Shaping a nanobody against Selenoprotein F

A loop tryptophan, flanked by a lysine and an aspartate, marks this site on Selenoprotein F from Rhabditida. Beside it runs a helix bearing both polar and hydrophobic side chains. The structures and binding effects described here are computed predictions, with no experimental measurement behind them.

Target sequence: MDCRCSANKVEAEHKKYPLAHIEICECNLARFPQVQAFVKSDMVNQWGSHVKVRHVRGTLPTIKLKDVYGETQQTMNIEKWDTDTITEFLNAWIDY

Starting nanobody: QVQLQESGGGLVQAGGSLRLSCATSTHTDDLAQVAWFRQAPGKEREFVAVLRIMIGKIDYANSVKNRFTISRDNAKNTVYLQMNSLKPEDTAVYYCAASLDLASPRRPEYYDNWGQGTQVTVSS

A model of the two together, with the target as the first chain:
């Protein structure tokens, strides 16, 4: 079995997570219009309870991927992400 | 520091095909995304195609959709751009770019590593 040969093996090669927190602060969210558009619209609701928005004082926009026990396993800075990138990342990395 | 080396450019008649290669100094699995951009004289560098390795997605500029195909060969640490049905408007220097982190894929300023470019000239 050769799991390293193709552009599409990413889907087979990474762990998926049951929960993501999108952490933002209203204090700076206007500086990140794509993140703001995502969290303020129906786009964020696509994954039901598997994706939650958390308001964390002073934070820059971040996705935290969590296991079944709620422990953070991955942390991604999303300041440079557009709405499509956020959507495709959650589709690829959330187990829902 | 990821080093990128393009090859495969040249002169081709309209309607013809070329395959560009981008050799990467590291495993492509270590990259979040690898893209092709192009720049014609006097124009801004424009997005052509991206292989979004970290999320398993591929995207193309509308002007090249269905004519160009991006792919990779992990054993060779190489990303390819197969260009079919070439038009004079495709004439440009083609650049390979890579980012270790996900970002909006069409923004050249979000790529940290660039090749030197390879010239593609499509004659009418």
């Amino acid at each position: 079995m050769d799991c390293r040969c193709s552009a599409n093996k990413v889907e087979a090669e990474h762990k998926k997570y049951p929960l993501a927190h999108i952490e933002i602060c209203e204090c700076n969210l206007a500086r990140f219009p794509q993140v703001q558009a995502f969290v303020k619209s129906d786009m964020v609701n696509q994954w039901g309870s598997h994706v939650k928005v958390r308001h964390v004082r002073g934070t820059l926009p971040t996705i935290k991927l969590k296991d079944v026990y709620g422990e953070t396993q991955q942390t991604m800075n999303i300041e440079k992400w557009d709405t499509d990138t956020i959507t495709e990342f959650l589709n690829a990395w959330i187990d829902y | 520091q990821v080093q990128l080396q393009e090859s495969g450019g040249g002169l081709v008649q309209a309607g013809g095909s070329l395959r560009l290669s981008c050799a990467t100094s590291t495993h492509t699995d270590d990259l979040a995304q690898v893209a092709w951009f192009r720049q014609a004289p006097g124009k801004e560098r424009e997005f052509v195609a991206v292989l979004r390795i970290m999320i398993g997605k591929i995207d193309y500029a509308n002007s090249v959709k269905n004519r160009f195909t991006i792919s990779r060969d992990n054993a060779k640490n190489t990303v390819y751009l197969q260009m079919n049905s070439l038009k004079p408007e495709d004439t440009a220097v083609y650049y390979c770019a890579a980012s270790l982190d996900l970002a909006s894929p069409r923004r050249p300023e979000y790529y940290d590593n660039w090749g030197q470019g390879t010239q593609v000239t499509v004659s009418s």

Numbering is sequential along each chain rather than by an antibody scheme. In the nanobody's CDR2 loop, Arg52 hydrogen-bonds to target Thr85, Lys57 forms a salt bridge with target Glu88, Met54 rests on target Met76 and Trp93, and Ile55 lies along the helix. In CDR3, Leu102, Ser104 and Tyr110 meet the target's Lys80, Trp81 and Asp82 loop. Each candidate makes swaps in the parent sequence, the best nanobody so far.

Q: What does D29N/R52K/L102G do?

A: It scores far below the parent sequence, and no reliable bound arrangement emerges. Glycine removes the leucine side chain that rests on target Trp81 and Phe89, while lysine may not reproduce arginine's bond to target Thr85. Either loss could matter, and neither is separated from the CDR1 swap.

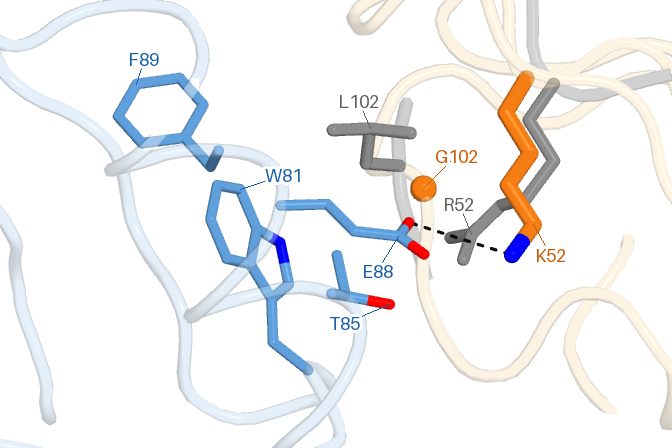
L102G/R52K, with old side chains gray, new ones orange, and target Trp81, Thr85, Glu88 and Phe89 blue. In every panel, a dashed line is a polar contact in that particular model; only those that persist from model to model count as bonds in the text.

Q: How does I55P fare?

A: Predicted affinity decreases sharply. Binder Ile55 lies against target Glu88, Phe89 and Ala92, and with proline the nanobody cannot be placed confidently. Proline has less reach and restricts the backbone, so it may spoil both the packing and the shape of CDR2.

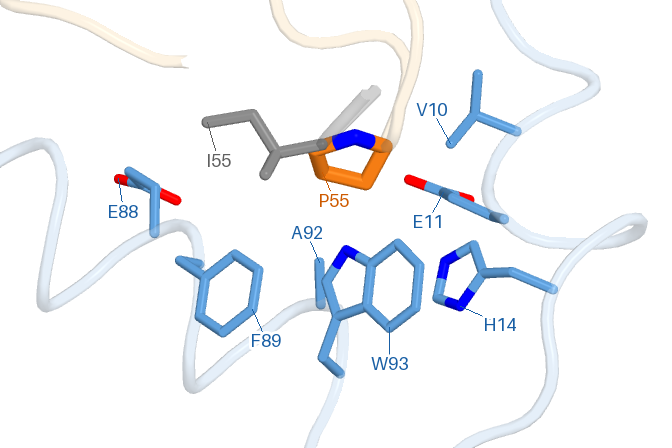
I55P on the earlier pose, with target Glu88, Phe89 and Ala92.

Q: What comes of L102I/A103I in CDR3?

A: The pair is predicted to boost binding and joins the parent sequence. Binder Ile102 keeps the backbone hydrogen bond to target Trp81 and the packing against Trp81 and Phe89. Binder Ile103 settles against target Lys80, which alanine only grazes, plausibly covering the lysine's hydrocarbon stem. Elsewhere, binder Arg52 gains a salt bridge to target Glu88, while the Ser104 side chain loses its bonds to the target backbone. Neither swap can take the credit alone.

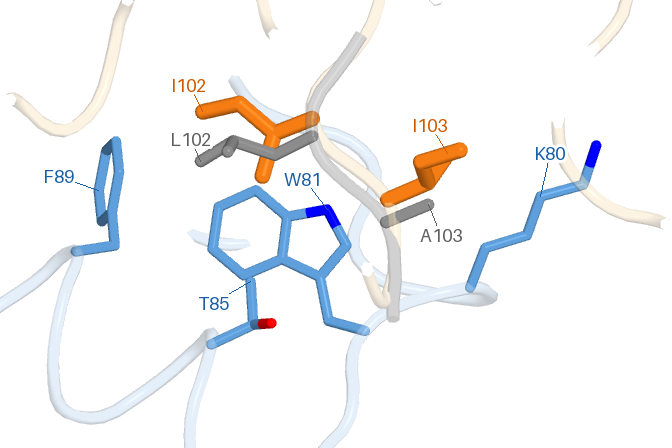
L102I/A103I with target Lys80, Trp81, Thr85 and Phe89.

Q: And G56Q/I58P/Y110G?

A: This candidate scores far below the parent sequence and has no dependable pose. In the parent, binder Ile58 touches target Asn8 and Val10, and binder Tyr110 leans on target Lys80. Removing the ring while restricting the CDR2 backbone may disturb both loops.

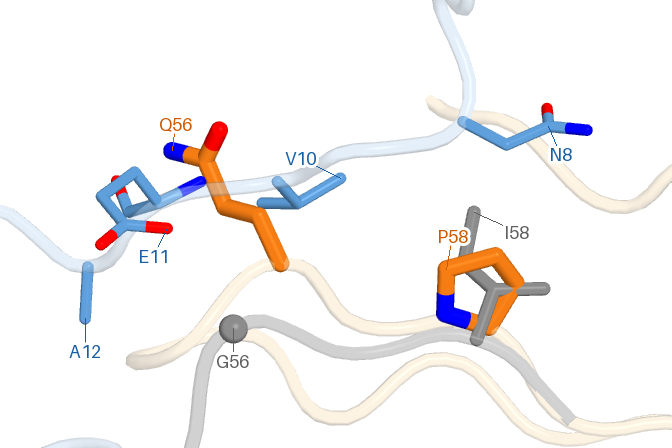
G56Q/I58P on the earlier pose, with target Asn8, Val10 and Ala12.

Q: What happens with I55P/Y110F?

A: Predicted affinity decreases greatly, and the placement becomes uncertain. Phenylalanine keeps a ring that could meet target Lys80, so suspicion falls on proline, which already does comparable harm alone.

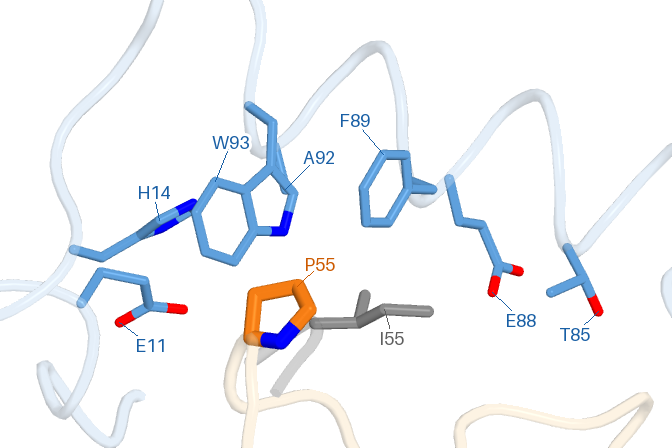
I55P with target Thr85, Glu88, Phe89 and Trp93.

Q: How does L51Y/R52K/G56H compare?

A: It scores below the parent sequence. Binder Lys52 keeps the salt bridge to target Glu88 but loses arginine's hydrogen bond and packing with Thr85, suggesting that charge is only part of this position's job. Binder Tyr51 also gives up leucine's contact with target Val10, and binder His56 finds no steady partner.

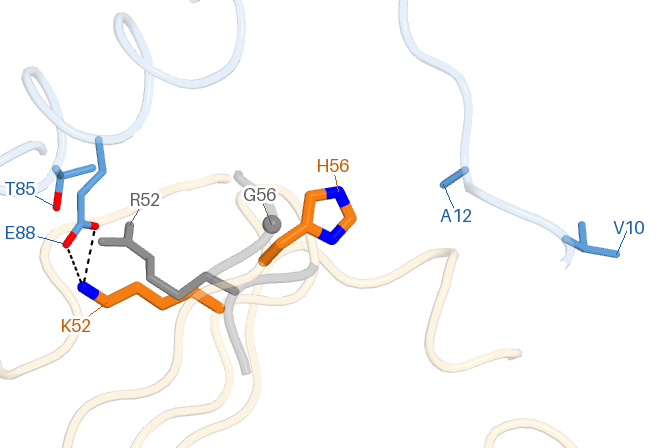
R52K/G56H with target Val10, Ala12, Thr85 and Glu88.

Q: What about L51V/I55P?

A: These swaps are predicted to diminish binding severely, leaving no trustworthy complex. Valine shortens a side chain that reaches target Val10, but replacing the isoleucine on target Glu88 and Phe89 with proline may be explanation enough.

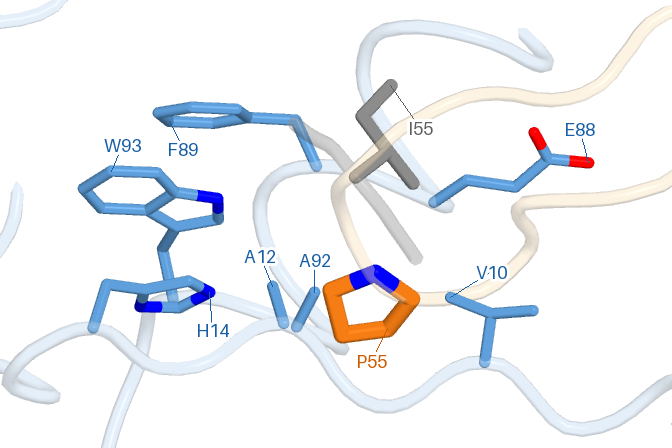
I55P on the earlier pose, with target Val10, Glu88 and Phe89.

Q: What is the effect of I102Y/S104G/P105L?

A: Predicted affinity decreases steeply, with no clear binding position. Tyrosine may be too bulky where binder Ile102 meets target Trp81 and Phe89. Glycine removes the serine hydroxyl that bonds to target Asp82, and losing proline may loosen CDR3.

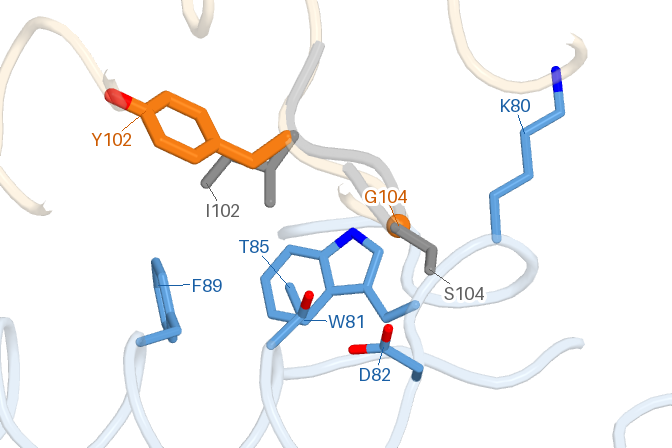
I102Y/S104G on the earlier pose, with target Trp81, Asp82 and Phe89.

Q: Where does I55V/G56D land?

A: It scores far below the parent sequence, and its pose is unresolved. Valine offers target Glu88 and Phe89 less surface than isoleucine does. Aspartate adds charge where glycine brushes target Val10 and Ala12, which may suit those nonpolar neighbors poorly.

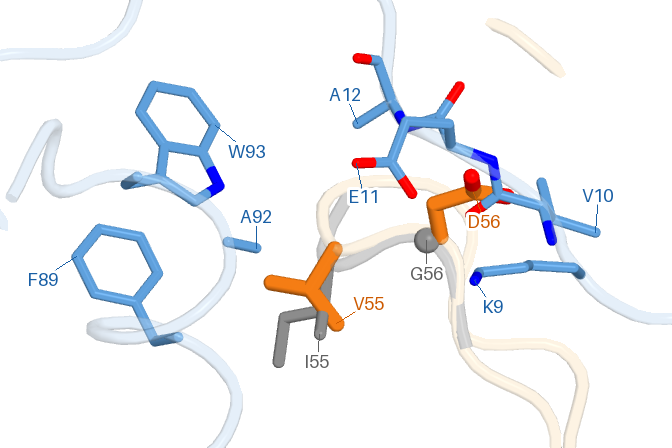
I55V/G56D on the earlier pose, with target Val10, Ala12 and Phe89.

Q: What follows from R52H/G56L/I58Y?

A: The combination is predicted to diminish binding greatly. No firm pose is available to show why, but histidine, shorter and mostly neutral, is unlikely to maintain arginine's links to target Thr85 and Glu88. The other swaps add bulk near target Val10.

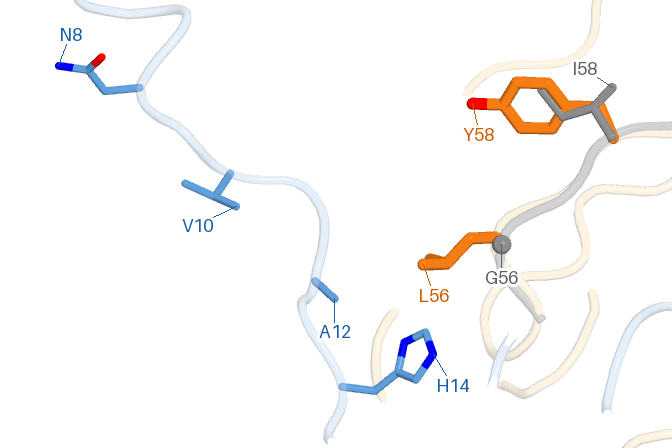
G56L/I58Y with target Asn8, Val10, Ala12 and His14.

Q: How does I55W fare?

A: Predicted affinity increases, and this candidate becomes the parent sequence. Where isoleucine touches target Glu88 and Phe89, tryptophan lies against Glu88 and Ala92. The nanobody shifts, and its Met54 loses a backbone hydrogen bond to target Trp93. The broad ring may cover the helix well enough to outweigh that loss.

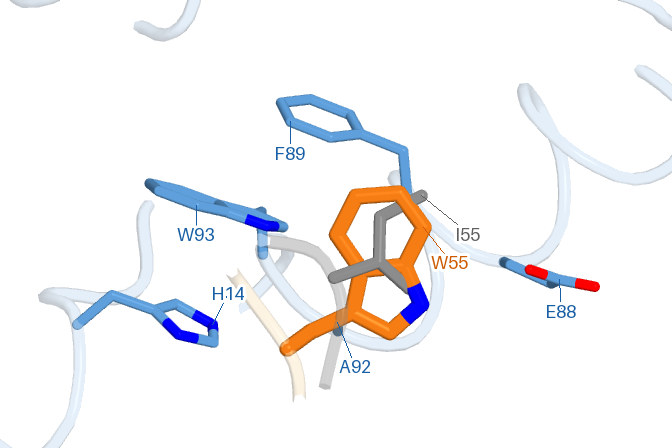
I55W, with the old binder laid onto the new pose, beside target Glu88, Phe89, Ala92 and Trp93.

Q: What does I103L/S104K do?

A: It scores far below the parent sequence and yields no convincing complex. Binder Ser104 sits close to the target loop, pairing backbones with Lys80 and hydrogen-bonding to Asp82. Lysine could attract that aspartate but may be too long to fit, while leucine may alter the packing on target Lys80.

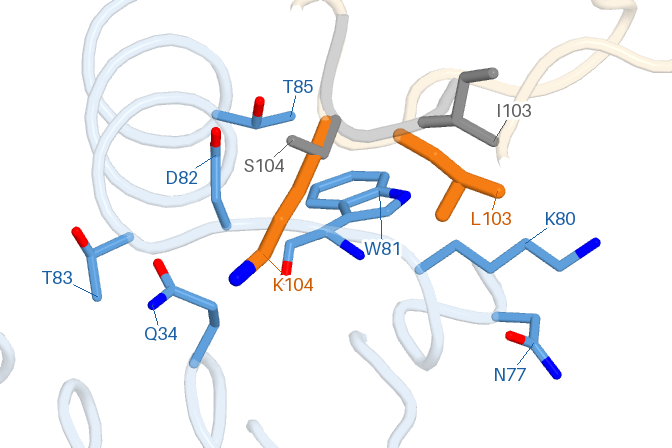
I103L/S104K on the earlier pose, with target Lys80, Trp81 and Asp82.

Q: And K57Y/Y110Q?

A: Predicted affinity decreases markedly, with the pose left in doubt. Tyrosine cannot replace binder Lys57's salt bridge to target Glu88, and glutamine lacks the ring that rests on target Lys80. Both losses may contribute.

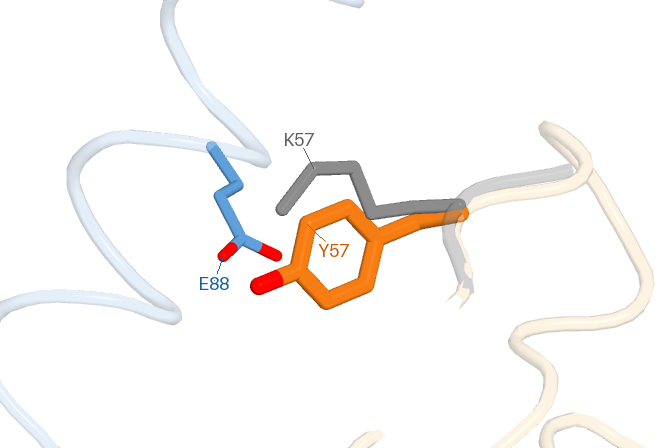
K57Y on the earlier pose, with target Glu88.

Q: What happens with D59S/L100Q/Y110M?

A: The set is predicted to diminish binding heavily, and no reliable placement results. Removing binder Asp59 should ease repulsion from target Glu88, yet any benefit is swamped. The cost may lie in losing the tyrosine on target Lys80, or in a structural role for binder Leu100, which has no steady target contact.

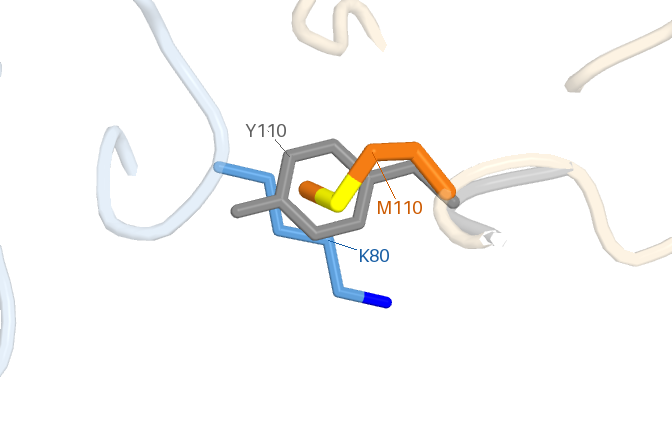
Y110M on the earlier pose, with target Lys80.

Q: How does T28I/D29S/P108A compare?

A: It scores above the parent sequence and replaces it. None of these CDR1 and CDR3 positions contacts the target steadily, before or after. Binder Trp55 gains a hydrogen bond to target Glu88, perhaps through a change in loop shape, but direct contacts do not explain the result.

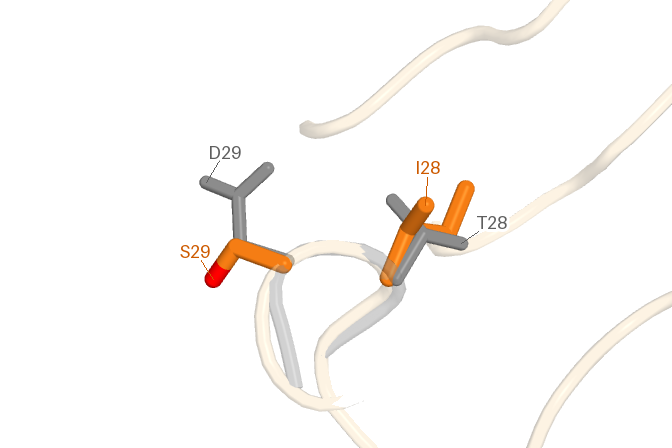
T28I/D29S, with the old binder laid onto the new pose and no target residue near enough to draw.

Q: What comes of G56P/I102Y/Y110Q?

A: Predicted affinity decreases sharply, and the complex is poorly defined. Tyrosine again may crowd target Trp81 and Phe89, glutamine removes the ring beside target Lys80, and proline may distort CDR2. Their effects cannot be separated.

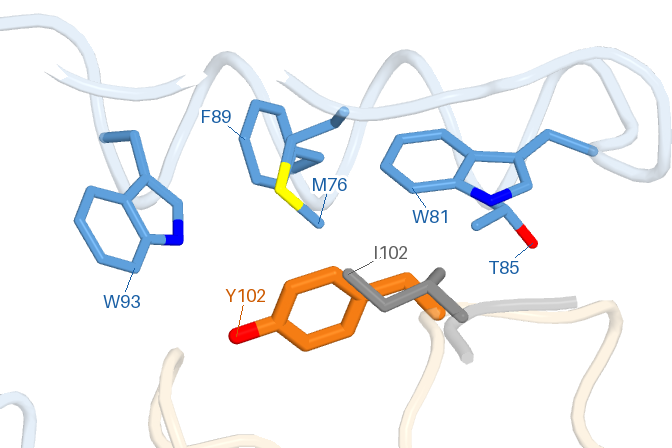
I102Y with target Met76, Trp81, Phe89 and Trp93.

The best design carries T28I/D29S/I55W/L102I/A103I/P108A. It scores far above the starting nanobody, and its predicted interface is moderately confident.

Its sequence: QVQLQESGGGLVQAGGSLRLSCATSTHISDLAQVAWFRQAPGKEREFVAVLRIMWGKIDYANSVKNRFTISRDNAKNTVYLQMNSLKPEDTAVYYCAASLDIISPRRAEYYDNWGQGTQVTVSS

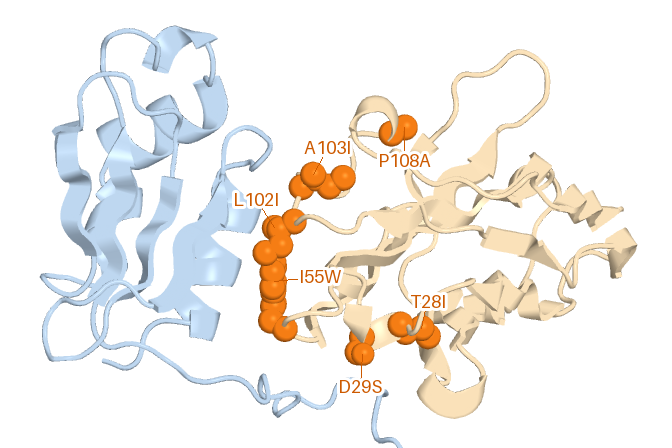
The whole final complex, with the target pale blue, the binder pale orange and side chains that differ from the start as orange spheres.

Along the target helix, the predictions favor binder Arg52 reaching Thr85 and Glu88, a second positive charge from Lys57, and Met54 against target Trp93. Tryptophan at binder position 55, covering target Glu88, Ala92 and Trp93, is the one gain traced to a single swap. At the target loop, they favor branched hydrophobic residues at binder positions 102 and 103 against Trp81 and Lys80 respectively, a small hydrogen-bonding Ser104, and the Tyr110 ring on target Lys80.

The clearest thing to avoid is proline at binder position 55. The predictions also disfavor candidates with glycine or tyrosine at binder position 102, or that replace Arg52, Gly56, Lys57, Ser104 or Tyr110, though that evidence comes only from combined swaps.